Side-chain replacements in a minibinder for a plant AHSA1-like protein

The target was a flowering-plant protein containing an Activator of Hsp90 ATPase (AHSA1)-like N-terminal domain. Its binding site spanned a helical stretch and neighbouring beta strands, with a mix of aromatic, aliphatic and charged side chains.

Target sequence: MEEEKKKEGSYRYWVREATADAAPPPQPQKLTNNDVASNAPALGSLWNQAGTWEEKNITKWATDRLKELLVSVGSLQFSSGKAEIIDVNRCVGDAFLVTVRNKKRVGYTYELSLKVQGEWSFEEDTKKVKGSLDIPEFSFGELDDLEVNVKLSEDKELSQQLKQQVRLDMKQFLEPIRLKLGQFEQELKDR

The starting binder, 64 residues folded into three helices: NPEEEEIMKEMKQIFKRFARLMRAFGMKDKFEEFIKRYKEATSLEEKLKVLEEMYDILEKYLLN

Modelled complex:
């Protein structure tokens, strides 16, 4: 996955840089250094013990599967309009399994942005609207707290009242999205 | 001093791994706290303490 960049919340971009090039499992070695003798045993112990955690990186599969599931949400009808998720234009993150003593834990972190378009009836007219549903962080265990941010594009002639209705309606995508992300998490756990 | 630089490089690699795991396991509040503490730590002892606390949290999680 190409490191994207810069868009985003600044904390998330900074966090990704801080964790870029995460090392492979550490090899057991000693870090003996007389200048830090009081700390050397603790560091060596951490290095050796964490080296026994088996990690399996499954980011390629997870990213591809997330895109499939999120597009499959499809469309929603609202009282005065309709909208459809037509693409996933940001899906950046990683996913992995860690195994220790026959216990397996899944982990993932993603930044998601879904491209949405739709039409709303307003004042005897039909207004076309484009935008996105942004999920700045989606990590394991956070499905119940999931939030989506609605961003509207090409809203030059939309009234404030219509914009508010569109945002309320587009937030209804939260539950179908949560269901698909739950399916993703279950499929990840089953690997 | 070169030996300290090598130890700091190795500590940074361990920190990056632990931080990545904590983020991915949904430990957002702890993850952000540890990143701040690691960045603000000024000594090897302080940075090592951060790593030890991260390890303890991760180990407990992985084994429960």
């Amino acid at each position: 996955m190409e490191e994207e960049k810069k868009k985003e919340g600044s904390y998330r971009y900074w966090v990704r840089e801080a964790t870029a090039d995460a090392a492979p499992p550490p090899q057991p070695q000693k870090l003996t250094n007389n200048d830090v003798a009081s700390n050397a045993p603790a560091l060596g112990s951490l290095w050796n013990q964490a080296g026994t955690w088996e990690e399996k990186n499954i980011t390629k599969w997870a990213t591809d599967r997330l895109k499939e599931l999120l597009v499959s949400v499809g469309s929603l009808q609202f009282s005065s309009g309709k909208a459809e998720i037509i693409d996933v234009n940001r899906c950046v993150g990683d996913a992995f399994l860690v195994t220790v003593r026959n216990k397996k834990r899944v982990g993932y972190t993603y930044e998601l942005s879904l491209k949405v378009q739709g039409e709303w009836s307003f004042e005897e007219d039909t207004k076309k609207v484009k935008g996105s549903l942004d999920i700045p962080e989606f990590s394991f265990g956070e499905l119940d707290d999931l939030e989506v941010n609605v961003k509207l594009s090409e809203d030059k002639e939309l009234s404030q009242q219509l914009k508010q209705q569109v945002r309320l309606d587009m937030k209804q995508f939260l539950e179908p999205i949560r269901l698909k992300l739950g399916q993703f998490e279950q499929e990840l756990k089953d690997r | 001093n070169p030996e300290e630089e090598e130890i700091m490089k190795e500590m940074k690699q361990i920190f990056k791994r632990f931080a990545r795991l904590m983020r991915a396991f949904g430990m957002k509040d702890k993850f952000e706290e540890f990143i701040k503490r690691y960045k603000e730590a000024t000594s090897l002892e302080e940075k090592l303490k951060v790593l030890e606390e991260m390890y303890d949290i991760l180990e407990k999680y992985l084994l429960n």

All structures and binding outcomes here were computed, and none was measured. Each variant was made from the best design so far, called the parent, and compared with it.

Leu63→Lys, at the end of the binder's third helix, ranked lower than the starting design. Leucine had rested against the target's Val100 and Arg101. Lysine kept the Val100 contact and a backbone hydrogen bond to target Lys103, but brought a positive charge close to Arg101, so repulsion was a likely cause.

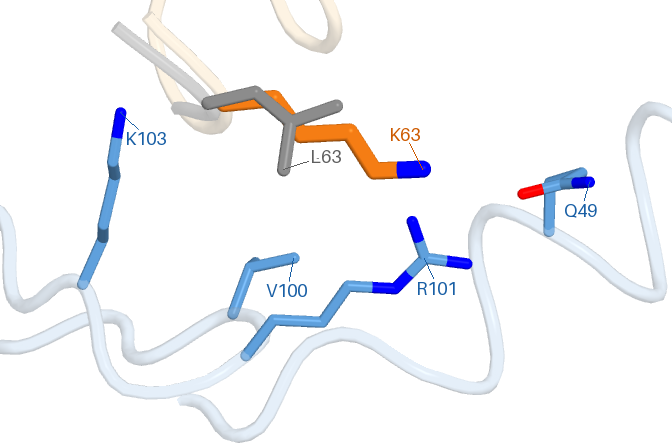
Leu63→Lys, with the old side chain in gray, the new one in orange, and target residues including Val100, Arg101 and Lys103 in blue. Each close-up shows one of several predicted models, with close polar atoms joined by dashes; a bond that most other predictions lack is treated as absent in the text.

Glu32→Val, in the second helix, left computed binding about the same. The glutamate had no lasting partner, whereas valine reached the target's Tyr11. Meanwhile binder Leu44 lost contact with target Val36, which may have offset any gain. The parent stayed.

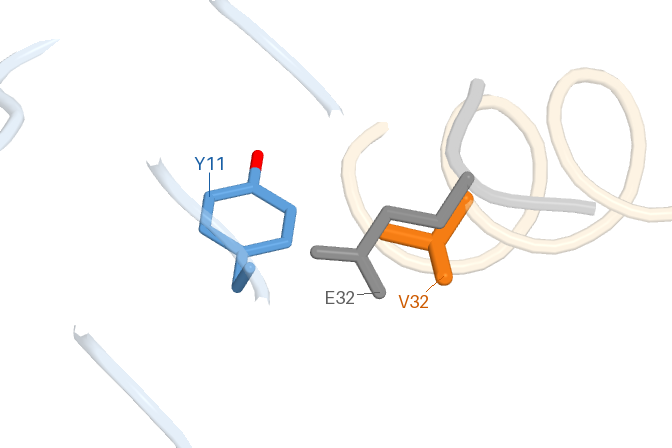
Glu32→Val beside target Tyr11.

Glu3→Leu, near the start of the first helix, ranked level with the parent and was not kept. Leucine met the target's Val36 where glutamate had made no stable contact, and the binder shifted. An extra hydrophobic contact at this edge apparently added little.

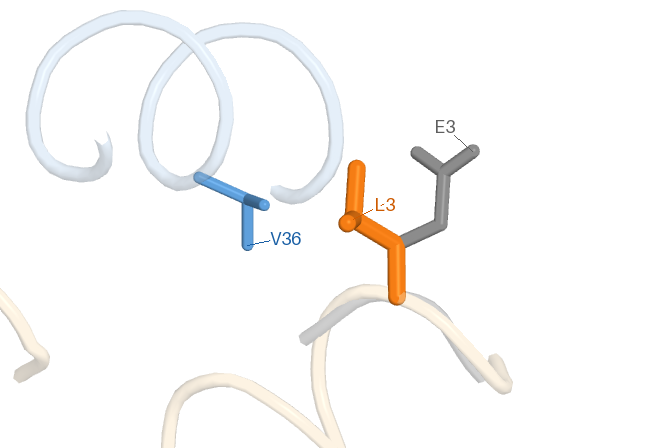
Glu3→Leu near target Val36, with the old binder laid onto the new pose.

Glu10→Lys, also in the first helix, was predicted to boost binding. Glutamate had not engaged the target consistently, but lysine lay against its Trp47. Lysine's long carbon chain and positive tip both suit an electron-rich indole ring, which could explain the gain. This variant became the parent.

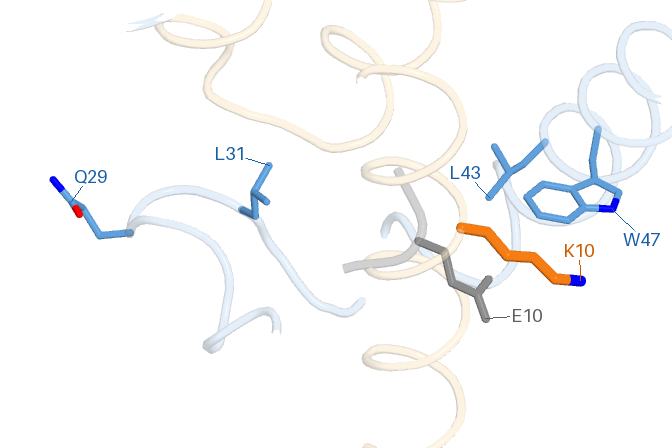
Glu10→Lys with target Gln29, Leu31, Leu43 and Trp47.

With Lys16→Glu + Phe25→Trp, both in the first helix, computed binding went down sharply. Position 16 had no regular contact in either form. Phe25 had nestled among the target's Phe96, Val98, Arg105, Val106 and Gly107. Tryptophan packed against only Val98 and Gly107, though it hydrogen-bonded to the Val106 backbone. The larger ring probably fitted these strands poorly, but the charge reversal at 16 could also have contributed.

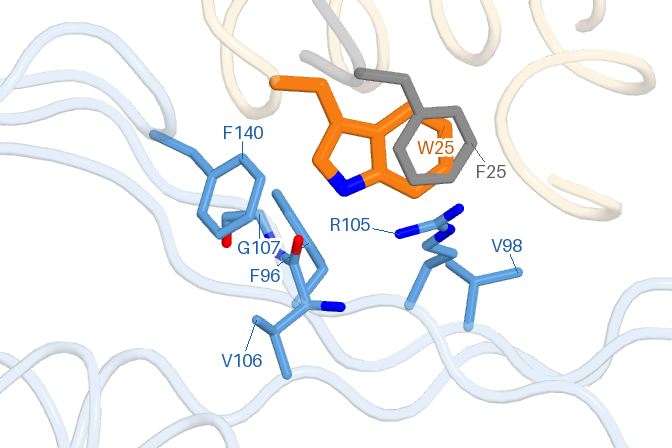
Phe25→Trp among target Phe96, Val98, Arg105, Val106 and Gly107.

Gly26→Val + Tyr38→Met ranked far lower. Gly26, in the loop after the first helix, had grazed the target's Phe140 and Glu142, while valine pressed against its Ser139. Met38, in the second helix, just brushed target Ala22, where tyrosine had had no firm contact. The binder moved, and its Arg20 lost a salt bridge to target Glu55. A branched side chain may have strained or crowded a turn suited to glycine, although neither replacement was tested alone.

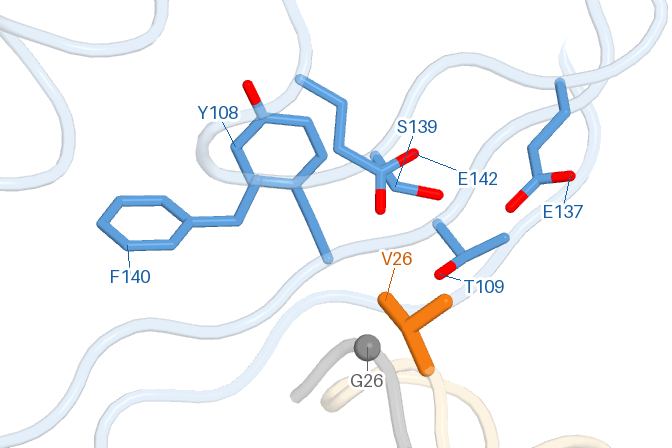
Gly26→Val near target Ser139, Phe140 and Glu142.

The Phe31→Glu variant was expected to be a weaker binder. Neither residue at this second-helix position held on to the target, so direct contacts did not explain the result. Swapping an aromatic ring for a charge may have disturbed the binder's own packing. Elsewhere, its Arg23 lost a backbone hydrogen bond to target Ser139.

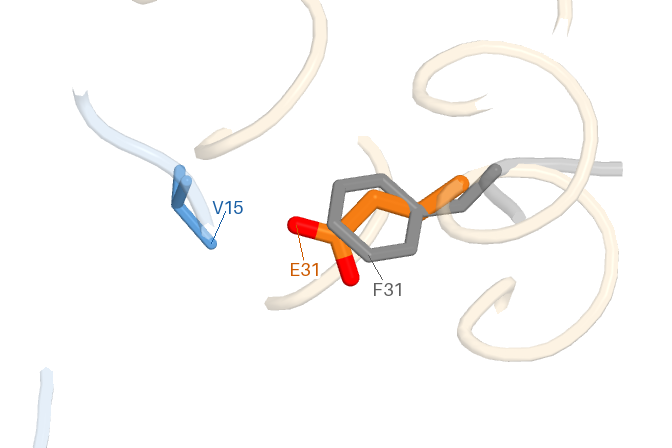
Phe31→Glu with target Val15.

Phe15→Tyr + Leu62→Met made no clear difference to the ranking. In the first helix, tyrosine gave up phenylalanine's contact with target Trp14. In the third, methionine met the same target residues as leucine: Trp53, Val98, Val100 and Arg105. Both replacements were chemically mild, which may be why the pair was tolerated. Neither was carried forward.

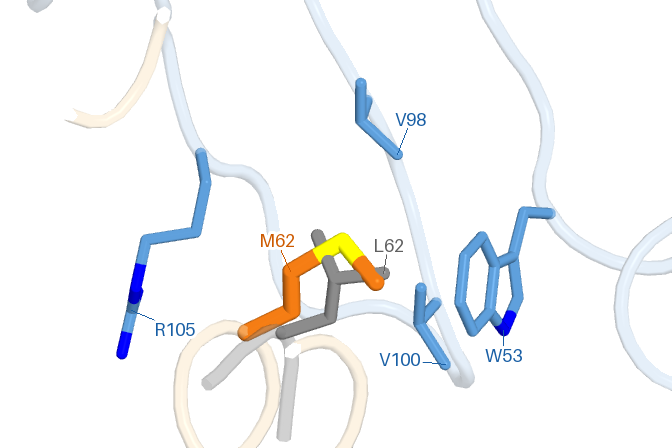
Leu62→Met with target Trp53, Val98, Val100 and Arg105.

Arg20→Tyr, in the first helix, was predicted to diminish binding greatly. Arginine had formed salt bridges with the target's Glu55 and Asp94 while leaning on its Phe96. With tyrosine, the binder could no longer be placed reliably on the target. A neutral ring cannot balance those acidic side chains, which suggested that the charge pairing anchored the complex.

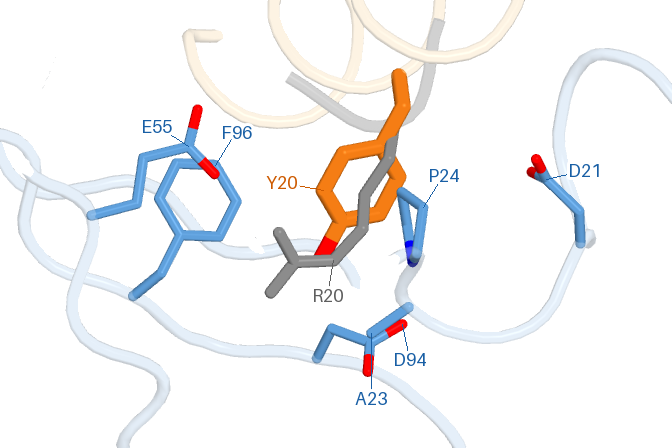
Arg20→Tyr with target Glu55, Asp94 and Phe96.

Arg20→Glu + Phe25→Ala ranked far below the parent. The modelled arrangement was too uncertain to read new contacts from. Glutamate would presumably be repelled by the target's Glu55 and Asp94, and alanine would leave most of phenylalanine's place on the strands empty. Their shares of the loss could not be separated.

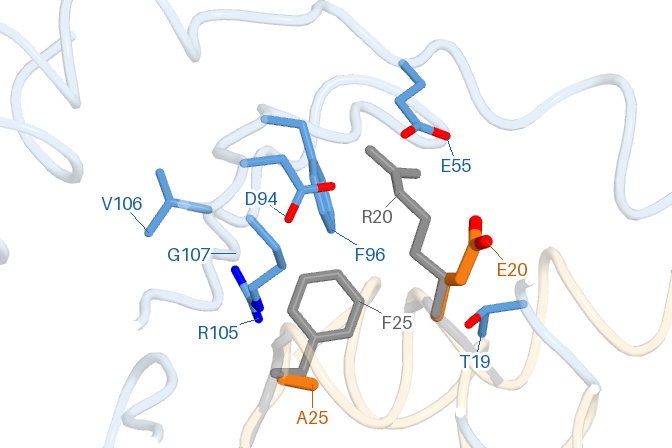
Arg20→Glu + Phe25→Ala laid onto the earlier design's pose, with target Glu55, Asp94, Phe96 and Arg105.

Computed binding went up with Leu62→Ile, in the third helix. Isoleucine kept leucine's contacts with the target's Val98, Val100 and Arg105 but let go of Trp53. As the binder resettled, its Leu63 packed against target Lys103 and its Tyr55 lost a hydrogen bond to target Gln49. Since the earlier pair containing methionine had brought no gain, the benefit may have come from isoleucine's shape, which branches close to the backbone. The new parent carried Lys10 and Ile62.

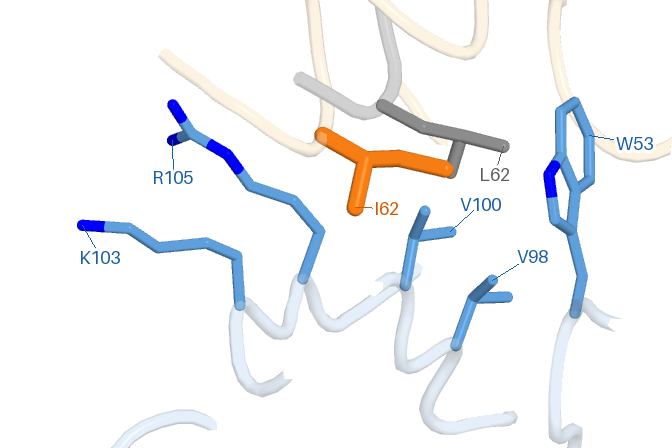
Leu62→Ile with target Trp53, Val98, Val100, Lys103 and Arg105.

Glu59→Gln, one turn back along that helix, was expected to give a much weaker binder. Glutamate had formed a salt bridge with the target's Arg101. Glutamine, similar in size but uncharged, found no lasting partner. The binder shifted, and its Leu21 came away from target Phe96. New contacts appeared along the first helix, but they apparently could not make up for the lost charge pair.

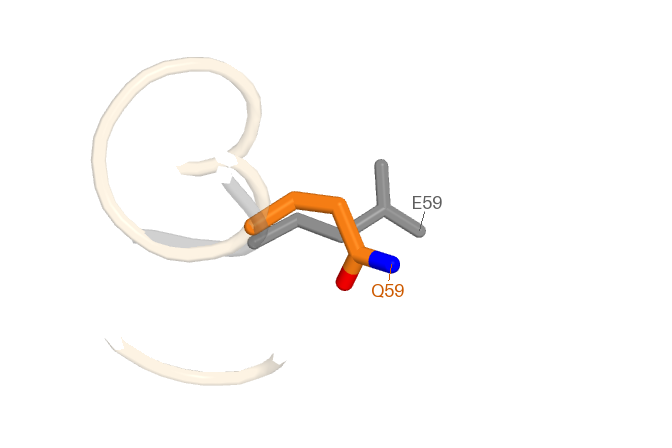
Glu59→Gln, with the old binder laid onto the new pose.

Glu5→Gln + Met8→Arg, both early in the first helix, ranked about even with the parent, which was retained. Position 5 stayed out of the interface, and arginine only skimmed the target's Pro24 and Leu31, where methionine had had no stable contact. Other contacts formed, including binder Ile7 with target Ala40, without evident benefit.

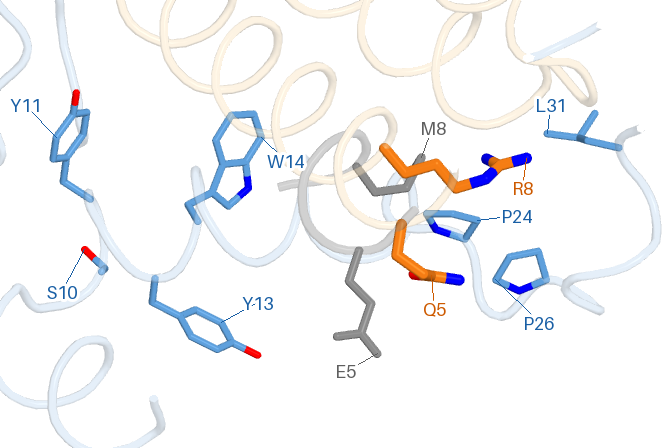
Glu5→Gln + Met8→Arg with target residues including Trp14, Pro24 and Leu31.

Tyr55→Val, in the third helix, sent computed binding steeply down. Tyrosine had stretched across the target's Leu46, Gln49, Ala50 and Trp53. Valine kept these contacts apart from Ala50, but the binder moved and lost hydrogen bonds to target Trp53, Ser139 and Phe140. The large ring probably filled space that valine could not, helping to hold the rest of the interface in position.

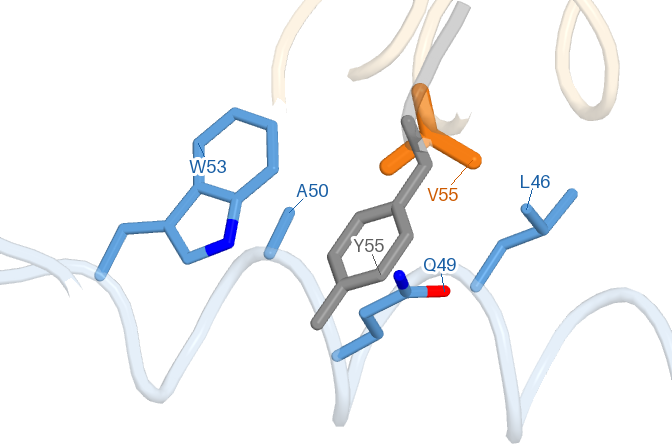
Tyr55→Val against target Leu46, Gln49, Ala50 and Trp53.

Ala24→Gly + Glu45→Ser ranked higher. At the end of the first helix, glycine kept the backbone hydrogen bond with target Tyr108. It gave up another with Phe140, along with alanine's packing against the target's Phe96, Gly107 and Tyr108. In the third helix, Glu45 had hardly reached target Asn39, whereas Ser45 made a backbone hydrogen bond to target Asp35. The binder shifted, bringing its Met8, Leu21 and Ile62 against target Leu31, Val98 and Lys103, respectively. Smaller side chains may have allowed a better seating, and removing a negative charge near Asp35 may have helped, but neither replacement could be credited alone. Both were kept.

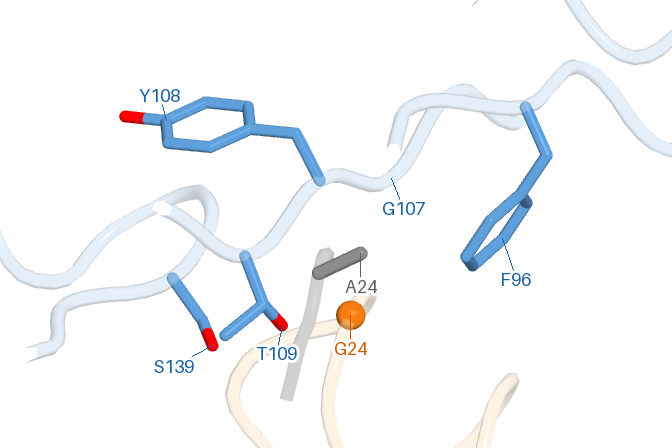
Ala24→Gly with target Phe96, Gly107, Tyr108, Thr109 and Ser139.

The best design overall thus combined Glu10→Lys + Ala24→Gly + Glu45→Ser + Leu62→Ile. It ranked far higher than the start, and its interface was predicted with confidence.

Final sequence: NPEEEEIMKKMKQIFKRFARLMRGFGMKDKFEEFIKRYKEATSLSEKLKVLEEMYDILEKYILN

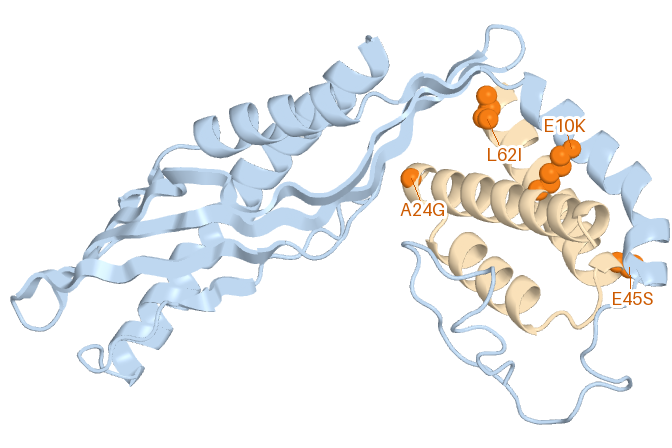
The whole final complex, with the target in pale blue, the binder in pale orange, and side chains that differ from the start as orange spheres.

The predictions favored a binder that gripped this target with its first and third helices and matched its charges. That meant arginine at binder position 20 for the target's Glu55 and Asp94, and glutamate at 59 for its Arg101. Binder Arg17 and Arg23, never varied, added salt bridges to target Glu55 and Glu137. Around these pairs, the favored side chains were lysine at 10 against target Trp47, a large aromatic at 55 over target Leu46 and Trp53, and isoleucine at 62 with leucine at 63 on the patch around target Val100. Paired replacements gave less direct support for phenylalanine at 25, glycine at 24 and 26, and serine at 45.

The predictions argued against removing the charge at 20 or 59, placing a positive charge at 63, shrinking 55 or putting an acid at 31. Bulkier residues at 25 and 26 also looked risky, while extra peripheral contacts from positions 3 and 32 offered no computed advantage.